# Substitutions in a minibinder against a Marinomonas PAS fold-containing protein

Target, a PAS fold-containing protein from Marinomonas: MSNKAEGMADLHWMFDMLHHIDVGLVVLDSKYRVQLWNNFMENHSGISSSIAKQQSLLTLYPELDTGWLHQKLDNVFGLKTPIFISWEQRPYLFPFKSYRPITGIADKMYQNVAIRPISSPDGSIKNICLVVYDVTDIATNKMALSSANQKLRRLSQALSK

Starting binder: GEEEEDEEELRKGYEILLSQAQLYHRISQGVVDDPERVIAGYPLSEDEVSNLKFMRNTSKRDVKLFEKLIKMAKEKLS

The two are predicted to dock like this:
């Protein structure tokens, strides 16, 4: 009888759906130690979840150990309010690459990052989550449109002489 | 017996799936619910509001996925 094999296949498929969403999820404790590092983060960082969970985010990415990021993270813990870091304020938090299928040349991934408190059932905040959105297509399209508009204005000005 | 051990193994798997799906759901639902409150302490530009709306729409798709996974896991555990 294949009921066990069918049940394990269903479970595997559901885990696959759960783990392959197109956003990065990182959960940190109050000392910024990694509690969750999803498949998006594994695939783009090259760091497995088992390795990441042993360390502080700032050990994994020493370049993030700045007063700016510390203040952002501490504010989420202290004020218990979410924050947002747009790609326009900071092109990325994590130095990931974004493949262009036609050229095969890797460019940097542009990111929007939401940082949110995670409430425990008792209402206390023991963890925060970073949600990483790949916005490379949006960012490159907006930059390309801005460049094209600037060129059209320059051409229009030149022709009006 | 063997069937009881197999059923317990599947039950543990669905319990783990449910717990993870519930966590991911809570995170994604938070992004959906509070796009205008994501930035504390300063006003947002129009571009930043547009970016939040895009993130909110992306997270809405994830919420629907996680709701389905939660429902399926609960049915298997009931």
């Amino acid at each position: 009888m294949s009921n066990k094999a069918e049940g394990m296949a269903d479970l595997h498929w559901m885990f696959d759906m759960l783990h392959h969403i197109d956003v990065g999820l990182v959960v940190l404790d109050s000392k910024y130690r990694v509690q969750l590092w999803n498949n998006f983060m594994e695939n783009h960082s090259g760091i497995s979840s088992s390795i990441a969970k042993q360390q502080s985010l700032l050990t994994l990415y020493p370049e993030l150990d700045t007063g700016w990021l510390h203040q952002k993270l501490d504010n989420v813990f202290g004020l218990k309010t979410p924050i947002f870091i747009s790609w326009e304020q900071r092109p990325y938090l994590f130095p990931f690459k974004s493949y262009r299928p036609i050229t095969g040349i890797a460019d940097k991934m542009y990111q929007n990052v939401a940082i949110r408190p995670i409430s425990s059932p008792d209402g206390s905040i023991k963890n925060i989550c970073l949600v990483v959105y790949d916005v490379t297509d949006i960012a490159t399209n907006k930059m390309a449109l801005s460049s094209a508009n600037q060129k059209l204005r320059r051409l229009s000005q030149a022709l009006s002489k | 017996g063997e069937e009881e051990e197999d059923e317990e193994e599947l039950r543990k798997g669905y319990e783990i799936l449910l717990s993870q799906a519930q966590l991911y759901h809570r995170i994604s639902q938070g992004v959906v619910d509070d796009p205008e409150r994501v930035i504390a302490g300063y006003p947002l530009s129009e571009d930043e509001v547009s970016n939040l709306k895009f993130m909110r729409n992306t997270s809405k798709r994830d919420v629907k996925l996680f709701e389905k996974l939660i429902k399926m896991a609960k049915e298997k555990l009931s």

All structures and outcomes here were predicted computationally, and none was measured.

## Round 1: E to Q at position 48, T to I at position 58

These helix 2 substitutions scored level with the starting design, which remained the current lead. Position 48 lost its hydrogen bond to target Q89, while binder N51 gained one to target N112. Isoleucine rested against target Y133, as threonine had.

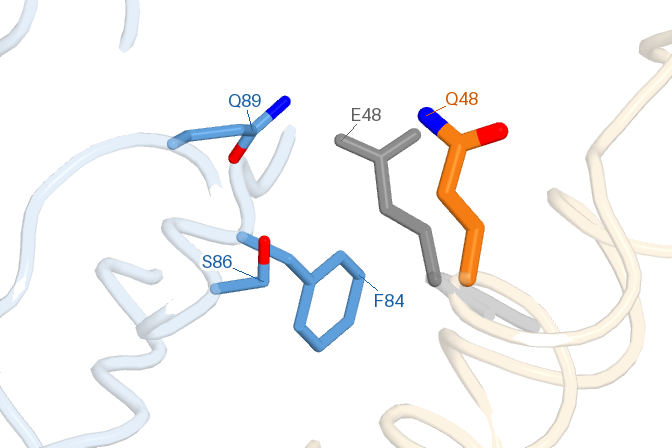
E to Q at position 48, with the old side chain gray, the new one orange and target F84, S86 and Q89 blue. Only one of the repeated predictions is pictured each time, with dashes for its possible hydrogen bonds; the text counts only contacts that most of the models share.

## Round 2: E to S at position 4, D to L at position 62

The pair was predicted to bind better and became the current lead. Position 4, in helix 1, had no lasting target contact either way. In helix 2, aspartate had only grazed target I21 and V23, whereas leucine packed against both. Replacing a charge beside these hydrophobic residues is the likely explanation, though neither substitution was tried alone.

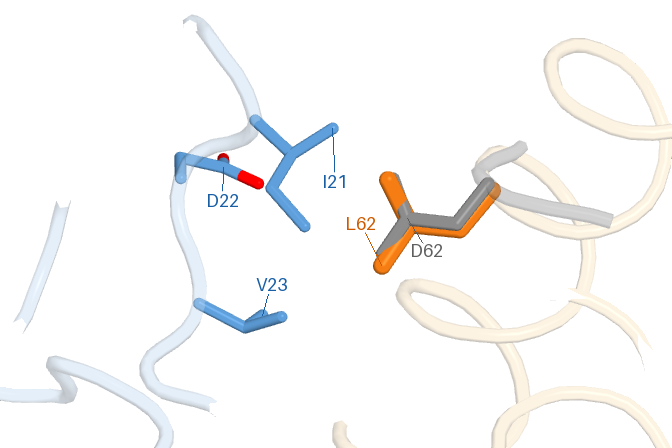
D to L at position 62, with target I21, D22 and V23.

## Round 3: D to E at position 34, L to R at position 69

This variant scored far below the current lead and was dropped. Glutamate kept the negative charge at helix 1 position 34 but lost the salt bridge to target R116. In helix 2, leucine had covered target M14, M17 and L18, while arginine reached only M17. Either the broken bridge or a charge facing this nonpolar patch could have been costly.

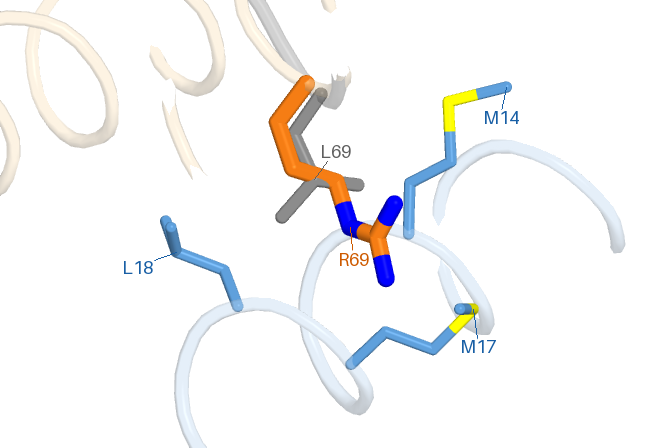
L to R at position 69, with target M14, M17 and L18.

## Round 4: G to P at position 13, L to R at position 69

Together these were predicted to destabilize the complex greatly, and neither was kept. The binder docked differently, with neither new residue holding a target contact. Glycine had lain close to target L11 and F15. Proline, which cannot donate a backbone hydrogen bond, may have distorted helix 1, compounding the loss of binder L69.

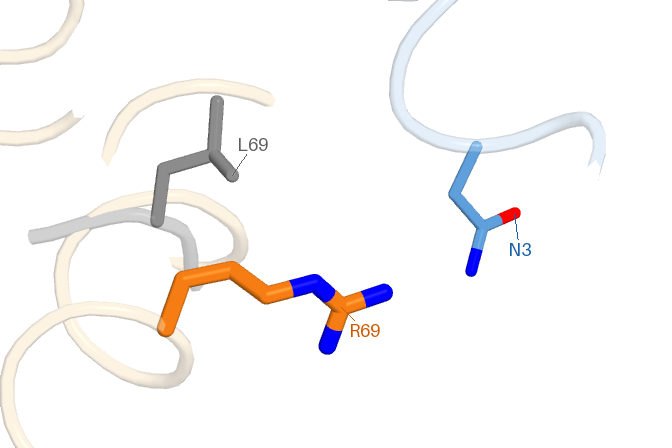
L to R at position 69, with target N3 and the old binder overlaid on the new pose.

## Round 5: Y to R at position 14

Predicted binding hardly changed, so the current lead stood. The helix 1 tyrosine had hydrogen-bonded to the backbone of target G7 and packed against L11 and M14, whereas arginine merely brushed G7 and L11. The tyrosine's contacts thus appeared dispensable.

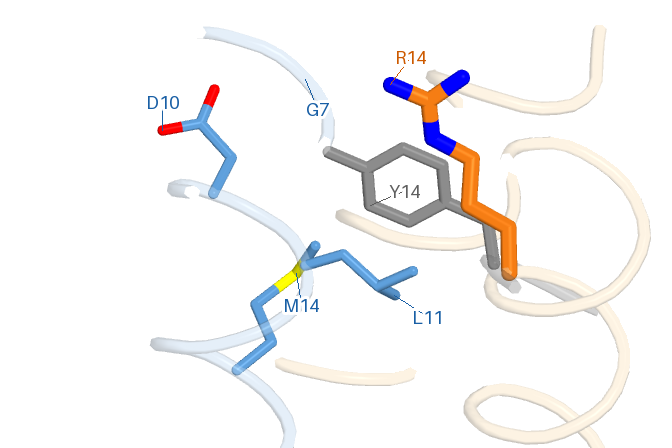
Y to R at position 14, with target G7, D10, L11 and M14.

## Round 6: D to N at position 6, F to I at position 66

The variant was predicted to bind worse and was set aside. In helix 1, uncharged asparagine still touched target K4 but could not form the salt bridge. In helix 2, phenylalanine had packed against target L18 and I21, while the smaller isoleucine scarcely reached L18. Either loss could explain the decline.

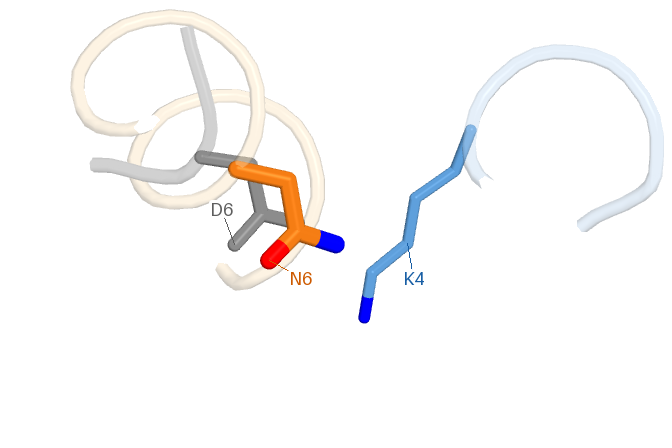
D to N at position 6, with target K4.

## Round 7: P to V at position 35

This substitution was predicted to stabilize the complex and joined the current lead. Proline had made no consistent target contact, but valine packed against target F84. Binder D47 and N51 also gained packing with target E88 and S86, respectively. The benefit plausibly came from the new hydrophobic contact, from freeing the helix 1 backbone of proline's constraint, or both.

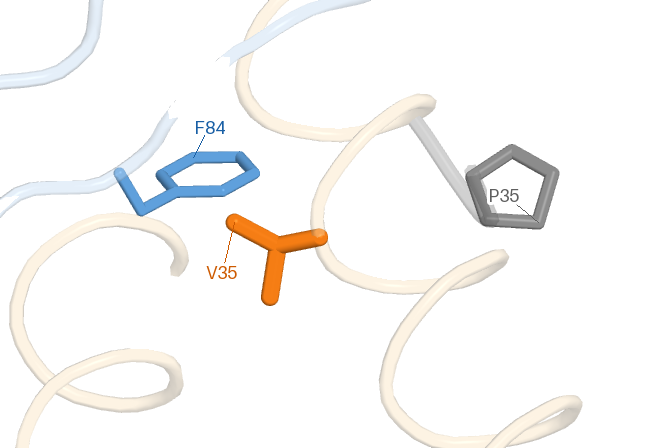
P to V at position 35, with target F84 and the old binder overlaid on the new pose.

## Round 8: D to S at position 34, M to R at position 72

The pair scored on a par with the current lead and was not adopted. Serine replaced the salt bridge to target R116 with a hydrogen bond. In helix 2, arginine gave up target W13, retained M14 and formed a salt bridge with D10, which binder K76 released. These exchanges may have balanced out.

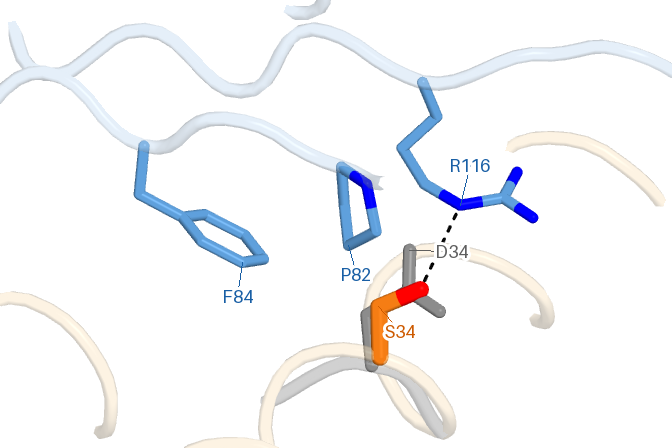
D to S at position 34, with target P82, F84 and R116.

## Round 9: D to E at position 6, Q to M at position 20

No clear change in binding was predicted, and the current lead stayed. Both helix 1 residues did what their predecessors had done: glutamate formed the salt bridge to target K4, and methionine lay against target L18.

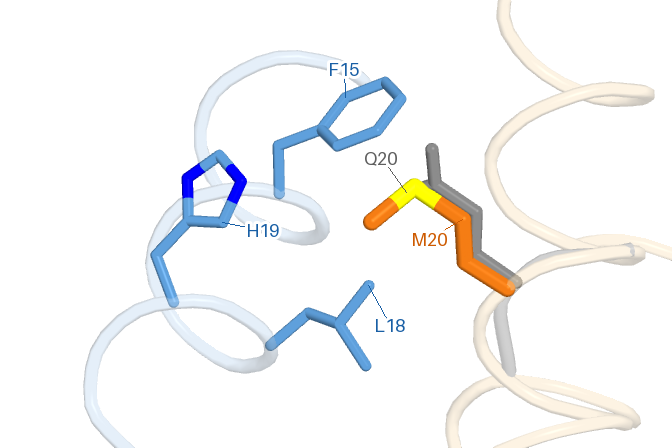
Q to M at position 20, with target F15, L18 and H19.

## Round 10: D to E at position 6, L to M at position 17

This combination scored much like the current lead and was not retained. Glutamate touched target K4, this time without a salt bridge. At helix 1 position 17, methionine kept target M14 and F15 and traded L11 for L18, suggesting that this hydrophobic surface accepts more than one shape.

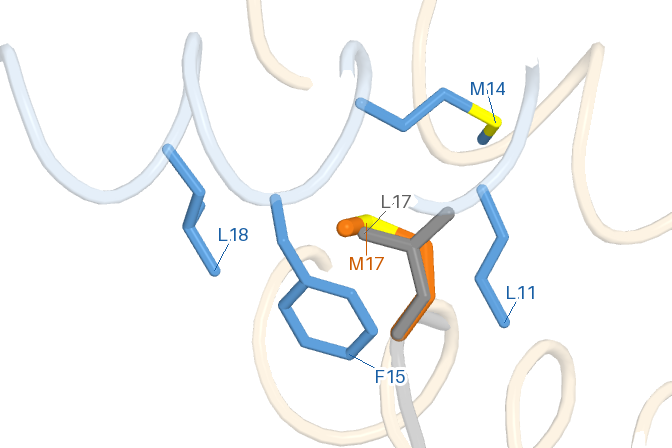
L to M at position 17, with target L11, M14, F15 and L18.

## Round 11: I to M at position 27, M to P at position 55

Predicted to bind much worse, this variant was discarded. Position 27, in helix 1, kept target C129 but shifted from I118 to L25, V27 and L36. Position 55 lost target F84 and N112, retaining only Y133. Proline may also have disrupted helix 2, although its effect was not isolated.

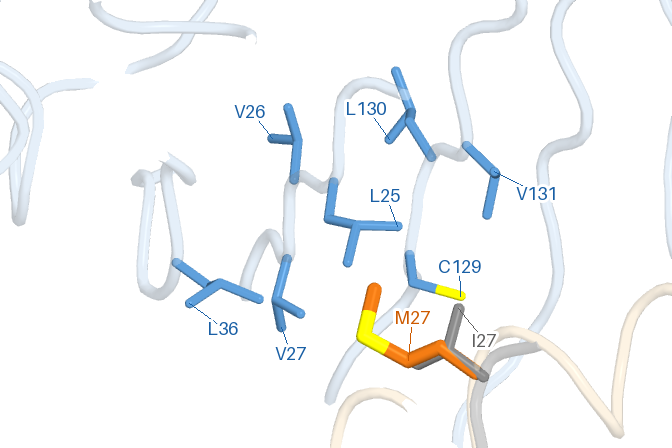
I to M at position 27, with target residues including L25, V27, L36 and C129.

## Round 12: Y to V at position 14, D to K at position 34

The design scored far below the current lead and went no further. Valine only skimmed target L11. Lysine preserved packing with target P82 and F84 but replaced the salt bridge to R116 with a like charge. Since round 5 had tolerated losing the tyrosine, position 34 was the likelier cause.

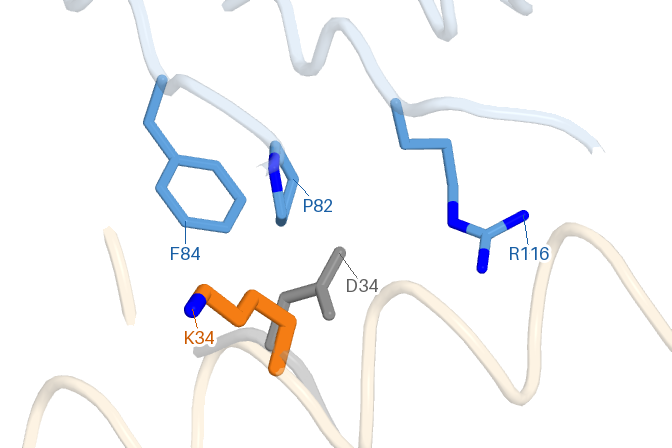
D to K at position 34, with target P82, F84 and R116.

## Round 13: Y to L at position 14, L to E at position 65

Predicted stability was essentially unchanged, leaving the current lead in place. Leucine at position 14 kept only target L11, and glutamate in helix 2 gave up the contact with target M17. Neither original side chain seemed essential.

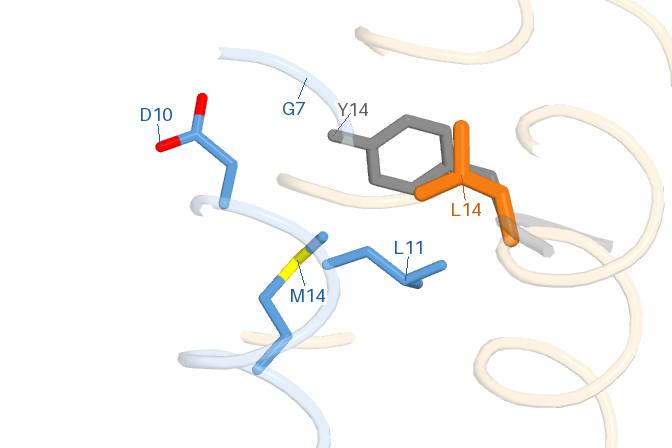
Y to L at position 14, with target G7, D10, L11 and M14.

## Round 14: F to Y at position 54

Tyrosine scored about even with phenylalanine and was not carried forward. Both rings reached from helix 2 to target Y133, V135 and I138, so the added hydroxyl apparently contributed little.

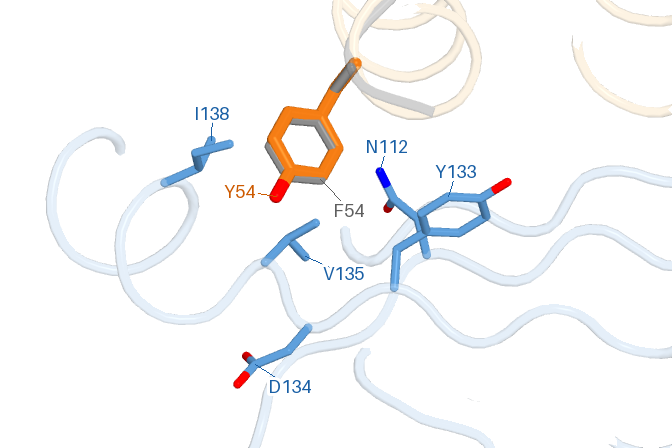
F to Y at position 54, with target residues including Y133, V135 and I138.

## Round 15: L to F at position 23, M to H at position 55

A large destabilization was predicted, and the pair was rejected. In helix 1, position 23 went from grazing target L36 to packing against V27. Histidine kept methionine's partners, target F84, N112 and Y133. These contacts do not explain the drop, though losses elsewhere, including binder N51's hydrogen bond to target W87, suggest a disturbed fit.

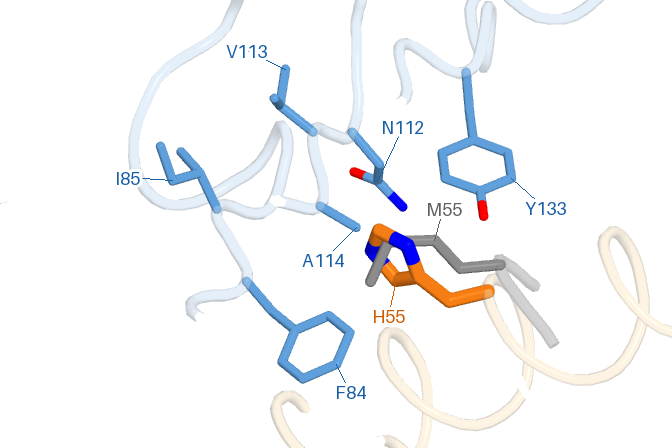
M to H at position 55, with target residues including F84, N112 and Y133.

## Round 16: D to E at position 6

Alone, this substitution left predicted binding about the same and was not kept. Glutamate lost the salt bridge and hardly touched target K4, suggesting that the bridge mattered little. That points toward position 66 as the source of the decline in round 6.

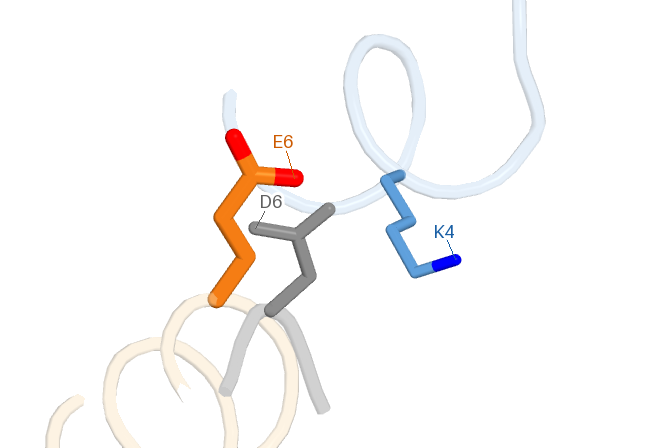
D to E at position 6, with target K4.

## Round 17: L to F at position 17, T to V at position 58

The variant scored alongside the current lead without replacing it. Phenylalanine added target L18 to leucine's contacts, but binder I16 and Q20 lost their packing, perhaps cancelling the gain. Valine maintained the contact with target Y133.

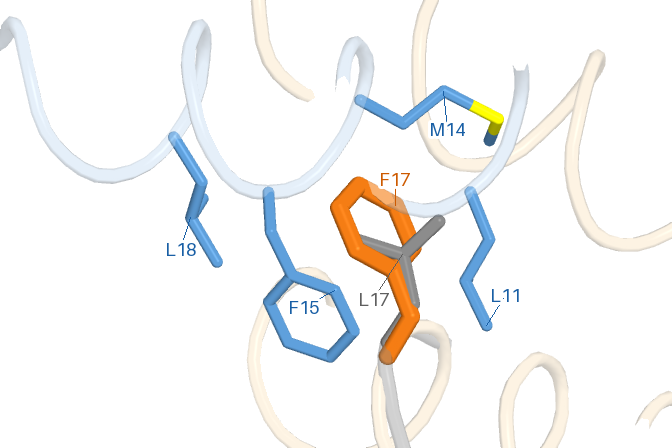
L to F at position 17, with target L11, M14, F15 and L18.

## Round 18: D to L at position 34, T to M at position 58

This pair was predicted to bind far worse and was dropped. Leucine kept target P82 but lost R116 and F84, and binder V35 also left F84. Methionine still met target Y133. Losing a polar partner for R116 fits the other results at position 34, though methionine's bulk may have contributed.

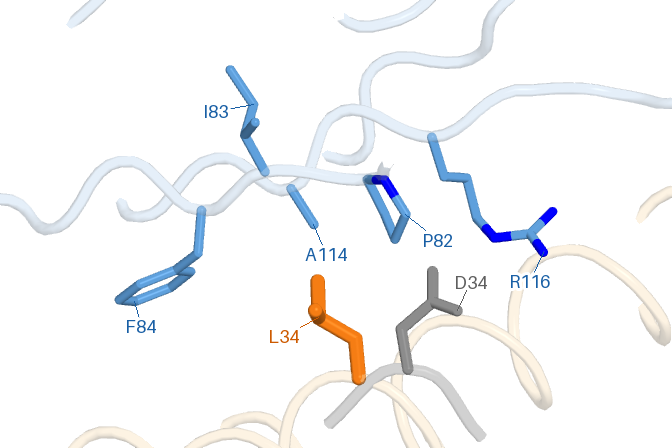
D to L at position 34, with target residues including P82, F84 and R116.

## Round 19: G to Y at position 30, S to W at position 59

These substitutions scored far below the current lead and were discarded. The binder could not be placed reliably, so its new contacts were unknown. The helix 1 glycine had sat near target R116, and the helix 2 serine had hydrogen-bonded to target Y133. There may have been no room for one or both large rings.

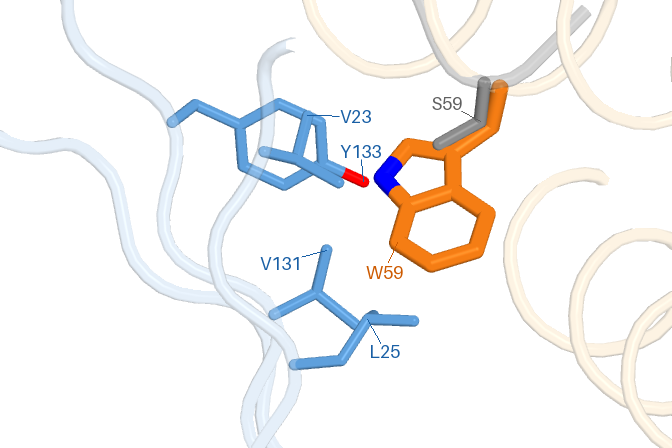
S to W at position 59, overlaid on the earlier pose, with target V23, L25, V131 and Y133.

## The final design and what this target favors

The best design came from round 7 and scored far above the start. It carried E to S at position 4, P to V at position 35 and D to L at position 62.

Final binder: GEESEDEEELRKGYEILLSQAQLYHRISQGVVDDVERVIAGYPLSEDEVSNLKFMRNTSKRLVKLFEKLIKMAKEKLS

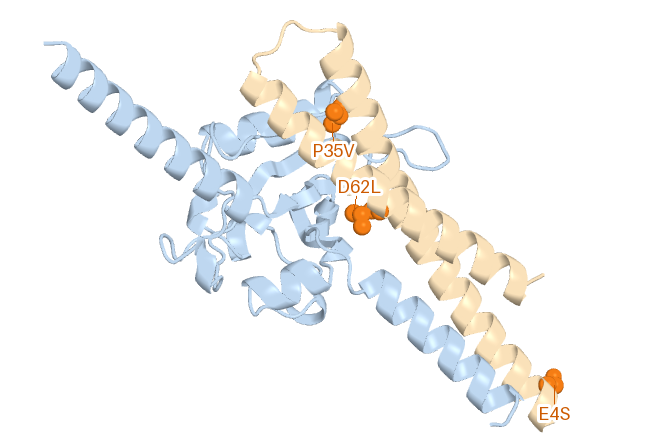
The final complex, with the target pale blue, the binder pale orange and side chains that differ from the start as orange spheres.

The predictions favor hydrophobic side chains over two target regions. Binder L17, L62, F66 and L69 covered the patch formed by target M14, F15, M17, L18, I21 and V23. Binder V35, L52, F54 and M55 covered the strand surface around target F84 and Y133. They also favor a short polar partner for target R116 at position 34, either aspartate or, in one paired trial, serine.

There was latitude elsewhere on the binder: position 14 accepted arginine or leucine, 17 methionine or phenylalanine, 54 tyrosine, and 58 valine or isoleucine.

The predictions disfavor losing the contact with target R116, arginine at binder position 69, a smaller side chain at 66, proline at 13 or 55, and new rings at 23, 30, 55 or 59. Each of these warnings rests on paired substitutions, so the individual causes remain inferences.